A phenylalanine, flanked by two leucines on one side and a valine on the other, stands out in the greasy strand running through this site. The target is a UPF0033 domain-containing protein from the Asgard group (possibly just one domain of it), and the binder is a nanobody. Nothing here is measured in a lab: structures and outcomes alike are computed.

Target: MTENDKMKVDLYLNAKGVPCPIPSMRVRLRMAKLPPGAILKVDSEAPHSKNSIPRFCRNFGHEILLFVEKDGVLTFIIKKRGDKEK

Starting nanobody: QVQLVESGGGLVQAGGSLRLSCAASGRTSSIYLVGWFRQAPGKEREIVGAIILRYGVTYYADSVRGRVTISRDYAQNTVYLQMNSLKPEDTAVYYCAARERPRSRGIVNLYELDYWGQGTQVTVSS

Computed backbone of the complex, before any changes:
């Protein structure tokens, strides 16, 4: 195992403690500033995020790599459309 | 068809470390994600963490954050769970599970995985 196998997300967005549509709005705003292929992790406690965040990703062509719902928290790991450039 | 076999479980003292292995065989090129789960006696199975193989991106449950690391071996079809600072509360049967590449962009809960190993016992004594 090498240190390069410990790849981290490019941005973590803590959107807990706020009502809809704030979590999805924050995802949209922060995603716009990321380069293509960047990885965003977001936590939300707003139940509507289960629909709104996927809808945003579908509409903009972003890929949801992982969704977890645990203890009232919705976690999404999202890859921005496009491929990373060096 | 994919087969998963966990190994590396055993008895360890509190504060110790243990590395579990999840060896995959069969049609492994289709595997998108590997998750580690655990189940203590009388409790529900819970996620420990997961790795998205293509990107190396990891998720960890809050209860183990900072104490575990999930990694993979490029040359082998093996995913590892490194556990440090072990506590008696970590005593459980540990399972690895895998999911193939999704065909749809719909939401799928991580707890619904395609393939499961038989489990390996980890016992942490105080």
């Amino acid at each position: 195992m090498t240190e390069n196998d410990k790849m981290k997300v490019d941005l973590y967005l803590n959107a807990k403690g706020v009502p809809c549509p704030i979590p999805s709005m924050r995802v949209r705003l922060r995603m716009a500033k990321l380069p293509p292929g960047a990885i965003l992790k977001v936590d939300s406690e707003a139940p509507h995020s289960k629909n709104s965040i996927p809808r945003f990703c579908r509409n903009f062509g972003h890929e949801i790599l992982l969704f977890v719902e645990k203890d009232g928290v919705l976690t999404f790991i999202i890859k921005k459309r496009g491929d990373k450039e060096k | 068809q994919v087969q998963l076999v966990e190994s590396g479980g055993g008895l360890v003292q509190a504060g110790g470390s243990l590395r579990l292995s999840c060896a995959a065989s069969g049609r492994t090129s289709s595997i998108y994600l590997v998750g580690w789960f655990r189940q203590a006696p009388g409790k529900e199975r819970e996620i420990v963490g997961a790795i998205i193989l293509r990107y190396g991106v990891t998720y960890y449950a809050d209860s183990v954050r900072g104490r575990v690391t999930i990694s993979r071996d490029y040359a082998q079809n093996t995913v590892y769970l490194q556990m440090n600072s072990l506590k008696p509360e970590d005593t459980a049967v540990y399972y690895c599970a895998a999911r193939e590449r999704p065909r749809s962009r719909g939401i799928v809960n991580l707890y619904e995985l395609d393939y499961w190993g038989q489990g390996t016992q980890v016992t942490v004594s105080s």

Numbering is sequential along each chain, with no antibody scheme. At the start, the nanobody's CDR loops cover the target's Leu65 to Val68 and neighboring strands, while its framework meets target Lys70. Each mutant is built on the running best and compared with it.

The sequence containing Tyr55Asn and Leu110Phe is predicted to bind far more loosely. In CDR2, Tyr55 rests against target Leu65 and Lys79, whereas the short asparagine only grazes the surface. In CDR3, Phe110 keeps target Val68 but gives up leucine's contact with Leu66 and its backbone hydrogen bond to Phe67. Either loss could be responsible.

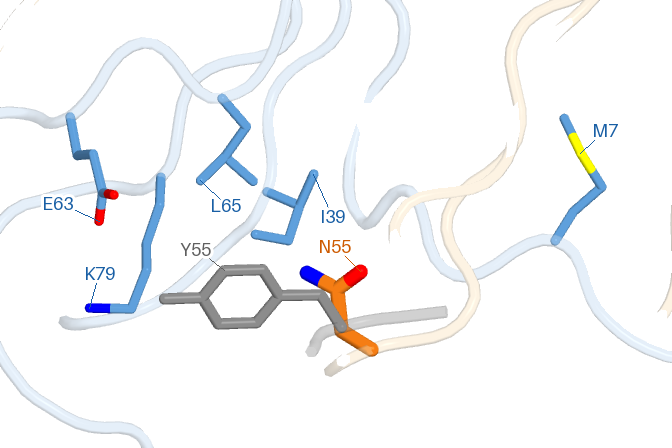
Tyr55Asn near target Ile39, Leu65 and Lys79, with the old side chain gray, the new one orange and target residues blue. The close-ups each come from a single predicted structure, whose polar contacts are dashed; the discussion ignores those that don't recur across predictions.

Tyr55Ser with Tyr59Asp presumably makes the nanobody a far weaker binder than the running best. Tyr59, also in CDR2, normally lies across target Val68 and Thr75. The mutant cannot be placed reliably, so there are no new contacts to read, but replacing both rings with small polar groups plausibly removes too much nonpolar surface.

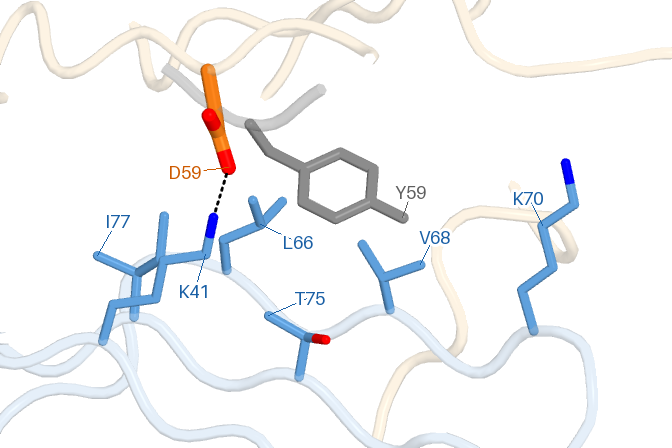
Tyr59Asp near target Val68 and Thr75.

For the Ile52Thr and Tyr59Asn mutant, predicted binding deteriorates. Ile52 in CDR2 spans target Leu65 and Ile77, and threonine reaches only Leu65. Asn59 leaves target Val68 and Thr75 for Ile77 and a hydrogen bond to Lys41. The nanobody moves, losing framework contact with target Lys70, and the new polar contacts apparently fail to compensate.

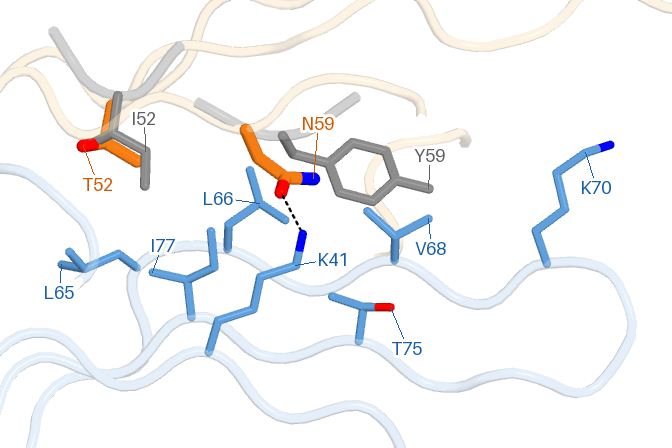
Tyr59Asn and Ile52Thr near target Lys41, Leu65, Val68 and Ile77.

Gly56Ala plus Asn109Val leaves predicted binding flat. Position 56 in CDR2 goes from brushing target Met7 to brushing Lys8, and position 109 in CDR3 only skims target Phe67 either way. Neither small side chain seems to reach far enough to matter.

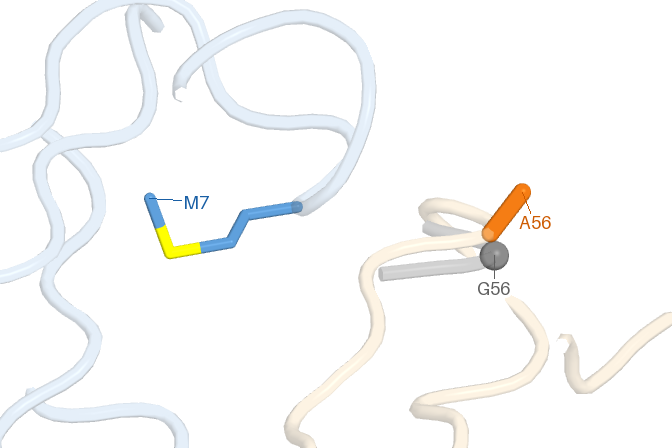
Gly56Ala beside target Met7.

The sequence containing Tyr55Trp is expected to bind more loosely. Tryptophan meets target Leu65 and Lys79 just as tyrosine does, so the contacts don't explain the drop. Being aromatic is apparently not enough here.

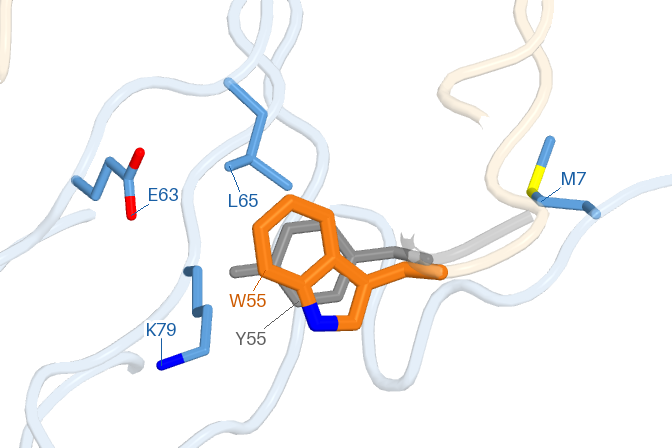
Tyr55Trp near target Leu65 and Lys79.

Tyr111Leu presumably leaves binding on par with the running best. This CDR3 tyrosine only skirts target Glu69 and Lys70, and leucine makes no lasting contact, which suggests the ring adds little.

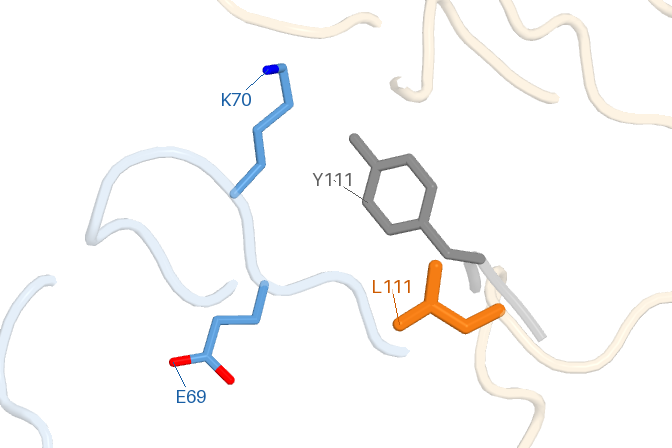
Tyr111Leu near target Glu69 and Lys70.

With Tyr111Asn, binding probably improves, and this mutant becomes the running best. Asparagine also drops the faint contact with target Glu69 and Lys70, but leucine does that without benefit, so the contacts don't account for the gain. A small polar residue may suit the loop or its charged surroundings better.

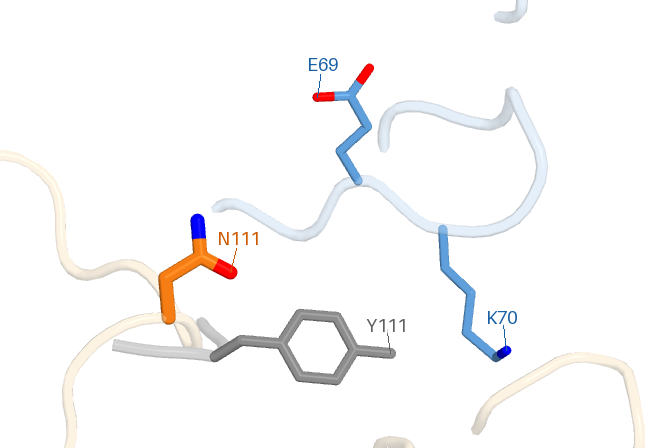
Tyr111Asn near target Glu69 and Lys70.

Ile52Met plus Ile107Asp sends predicted binding far down. Met52 keeps target Leu65 and trades Ile77 for Leu66. In CDR3, Ile107 now sits against target Pro54 and Ile64, and aspartate lets go of both, as you might expect of a charge facing nonpolar groups. The whole nanobody also shifts, and the two mutations can't be judged separately.

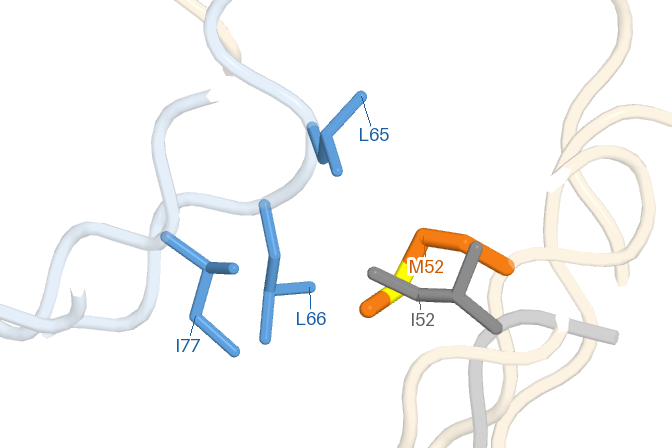
Ile52Met near target Leu65, Leu66 and Ile77.

The sequence containing Gly56Gln and Ile107Gln is predicted to bind about as tightly as the running best. Gln56 merely brushes target Lys8, while Gln107 leaves target Pro54 but lies against Ile64 and Phe67. Glutamine is uncharged and longer than aspartate, which may let its methylenes stand in for isoleucine.

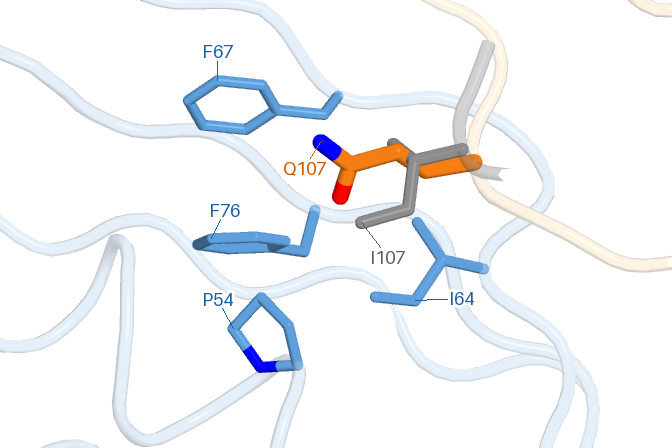
Ile107Gln among target Pro54, Ile64 and Phe67.

Glu100Leu with Asn109Arg presumably makes a superior binder, and both carry forward into the running best. Position 100 in CDR3 has no stable target contact before or after. Arg109 settles against target Phe67, which asparagine only skims. Arginine's long chain and flat, charged tip suit an aromatic ring, so that is a plausible source of the gain, though Leu100 could contribute indirectly.

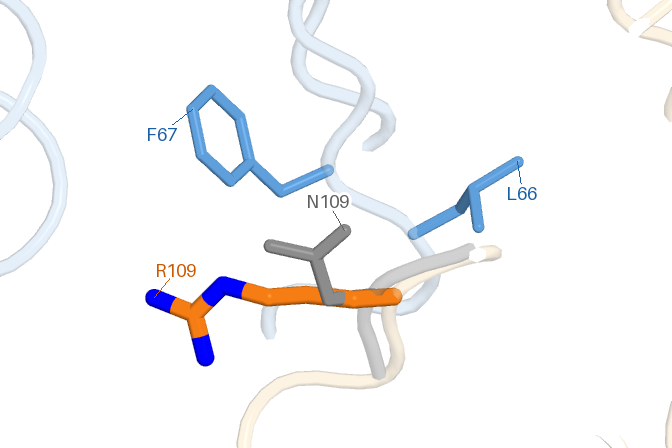
Asn109Arg near target Leu66 and Phe67.

For the Leu33Val mutant, binding probably weakens. Leu33 in CDR1 presses against target Leu66, and the shorter valine hardly gets there. The nanobody's Val108 picks up contact with that leucine, but apparently not enough to make up for it.

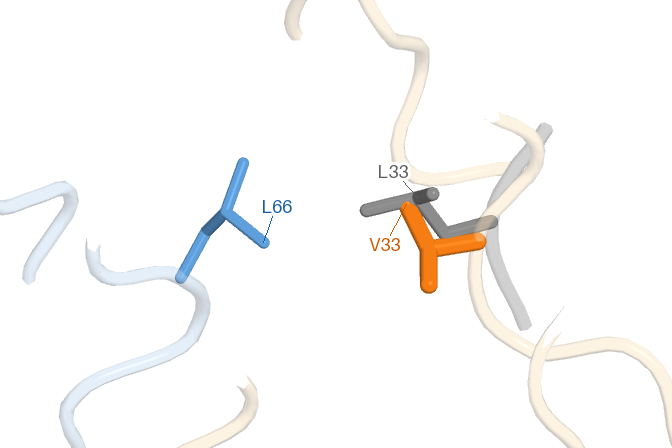
Leu33Val beside target Leu66.

Gly56Leu plus Val108Phe brings predicted binding down. Leu56 now leans on target Lys8, and Phe108 in CDR3 adds contact with target Leu66 while keeping valine's backbone hydrogen bond to Phe67. The added contacts don't explain the decline, though extra bulk may strain either loop.

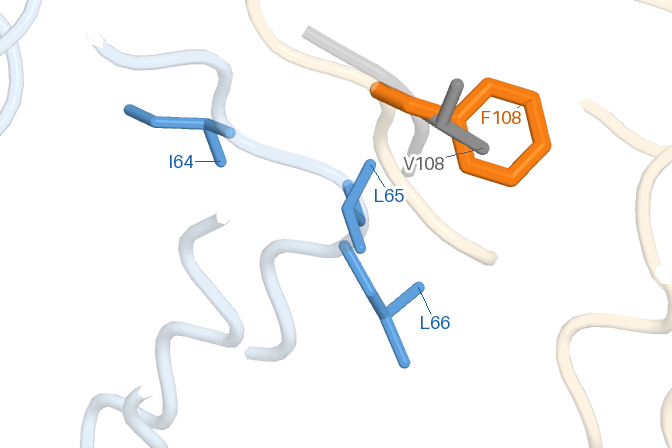
Val108Phe near target Ile64, Leu65 and Leu66.

The sequence containing Gly56Phe and Tyr59Arg is expected to bind far more loosely. Phe56 reaches target Lys6 and Met7. Arg59 keeps target Val68 but loses Thr75 and brings a positive charge close to Lys41. The framework's Glu46, Ile47 and Ala61 all come away from target Lys70. Repulsion is a reasonable suspect, although Phe56 may share the blame.

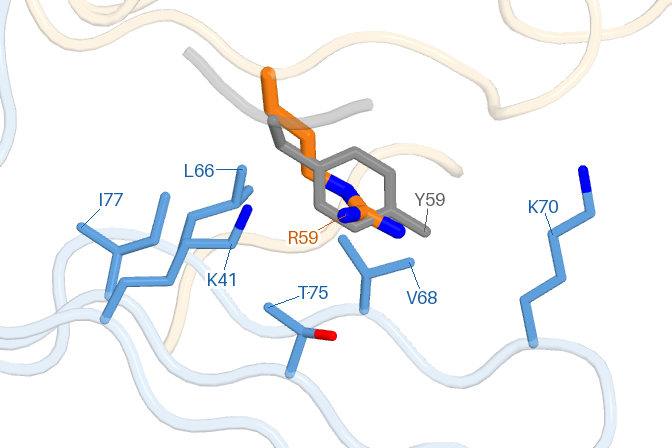
Tyr59Arg near target Lys41, Val68 and Thr75.

Leu33Val with Val57Ile presumably binds on par with the running best, which stays as it is. Val33 again falls short of target Leu66, while Ile57 in CDR2 covers target Ile39 and Ile77 as valine does. Since Leu33Val alone costs something, Val57Ile seems to offset it, perhaps through small rearrangements: Ile52 gains target Leu66, and Arg109 forms a salt bridge with target Glu69, albeit near Lys50.

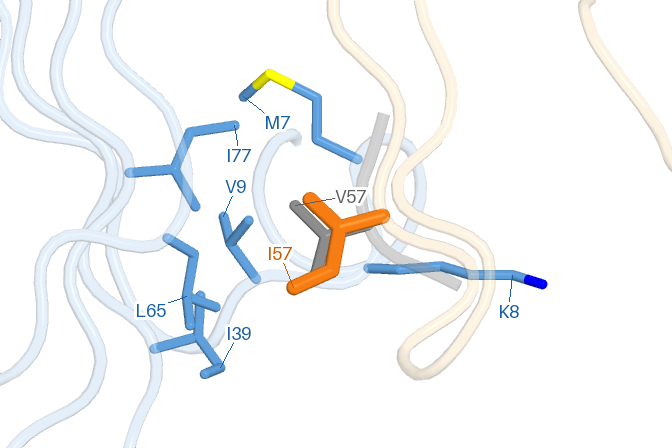
Val57Ile near target Ile39 and Ile77.

With Leu33Met, binding probably deteriorates. Methionine still meets target Leu66, so no lost contact explains this. Taken with the valine result, it suggests that leucine's combination of reach and branching fits best.

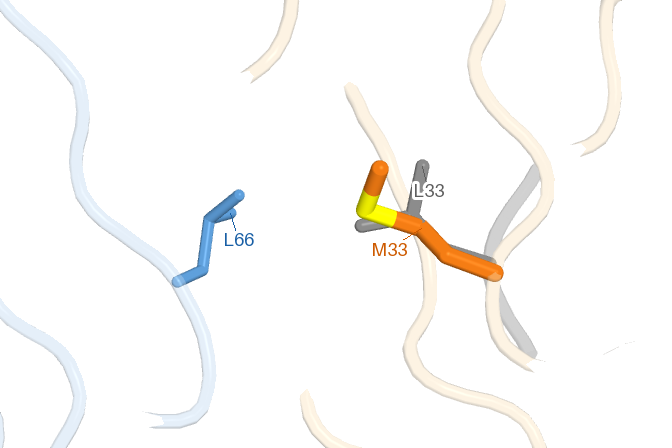
Leu33Met beside target Leu66.

Arg101Asp plus Glu112Asn keeps predicted binding flat. Neither CDR3 position engages the target consistently, before or after, which may be why even a charge reversal passes unnoticed.

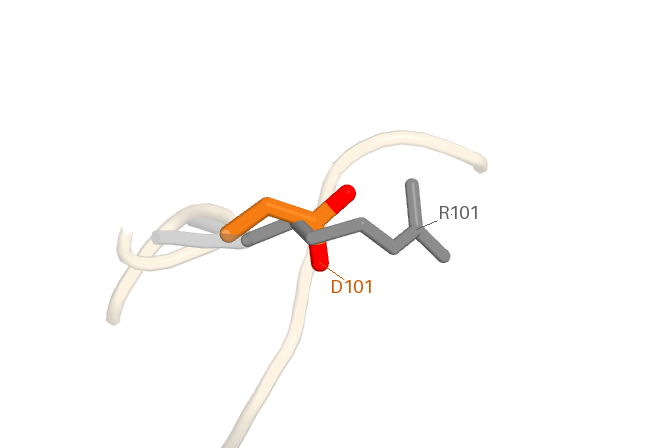
Arg101Asp, with no target residue close enough to draw.

The sequence containing Ile52Ala is predicted to bind far more loosely. Isoleucine sits firmly against target Leu65, which alanine scarcely reaches. The nanobody repositions, with Tyr55 and Val57 leaving target Ile39 and Val108 losing its backbone hydrogen bond to target Phe67. This single mutation suggests that bulk at 52 helps seat the whole interface.

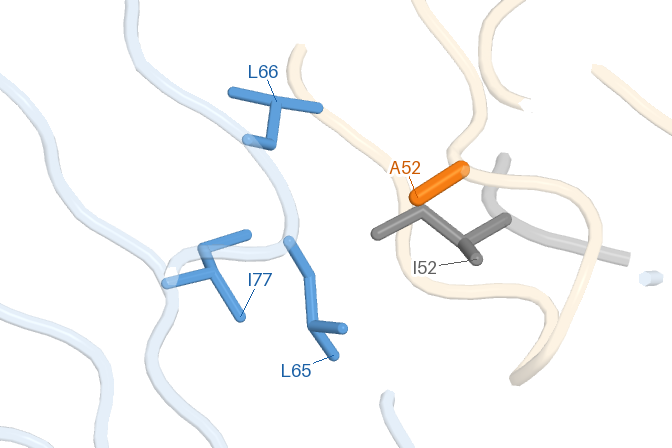
Ile52Ala near target Leu65, Leu66 and Ile77.

Arg109Asn with Asn111Tyr presumably makes binding far inferior to the running best. These reversions return position 109 to skimming target Phe67 and position 111 to skirting target Glu69 and Lys70. Leu100 is still present, so it cannot sustain the improvement by itself.

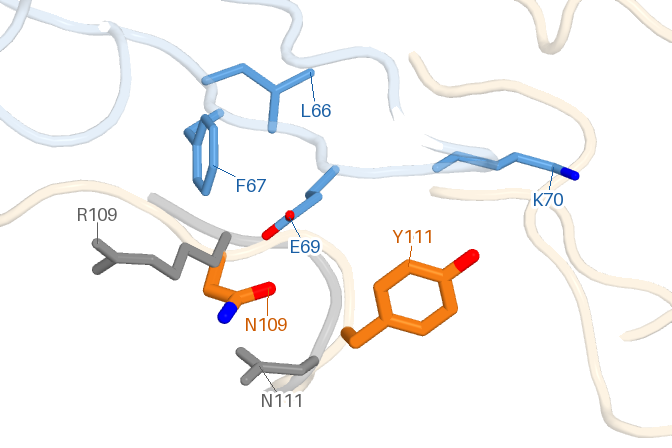
Arg109Asn and Asn111Tyr near target Phe67, Glu69 and Lys70.

The overall best therefore carries Glu100Leu, Asn109Arg and Tyr111Asn, all in CDR3. It is predicted to bind far better than the start, with a confidently modelled interface.

Final nanobody: QVQLVESGGGLVQAGGSLRLSCAASGRTSSIYLVGWFRQAPGKEREIVGAIILRYGVTYYADSVRGRVTISRDYAQNTVYLQMNSLKPEDTAVYYCAARLRPRSRGIVRLNELDYWGQGTQVTVSS

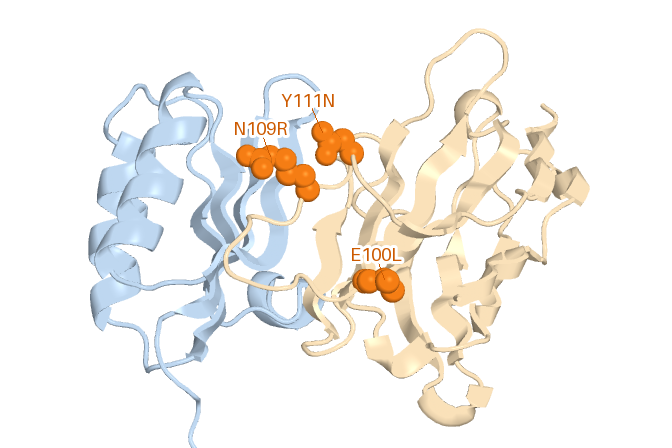
The final complex, with the target pale blue, the nanobody pale orange and the changed side chains as orange spheres.

The predictions favor a binder that covers the target's hydrophobic strand with well-fitted side chains. In CDR2, that means Ile52 on target Leu65, Tyr55 over Ile39, Leu65 and Lys79, valine or isoleucine at 57 on Ile39 and Ile77, and Tyr59 across Val68 and Thr75. The nanobody's Leu33 and Leu110 cover target Leu66, while isoleucine, or possibly glutamine, at 107 and arginine at 109 meet target Phe67.

Polar contacts complete the modelled interface. The nanobody's Tyr32 and Val108 hydrogen-bond to the backbone of target Leu65 and Phe67, and its framework Glu46, Asp62 and Arg65 form salt bridges with target Lys70, Lys16 and Asp43, respectively. Asparagine is favored at 111 despite making no lasting contact.

The clearest things to avoid are alanine at 52, tryptophan at 55, and valine or methionine alone at 33. On the weaker evidence of paired mutations, the predictions also disfavor small polar residues at 55 and 59, positive charge at 59 near target Lys41, aspartate at 107, and large hydrophobic replacements at 56, 108 and 110.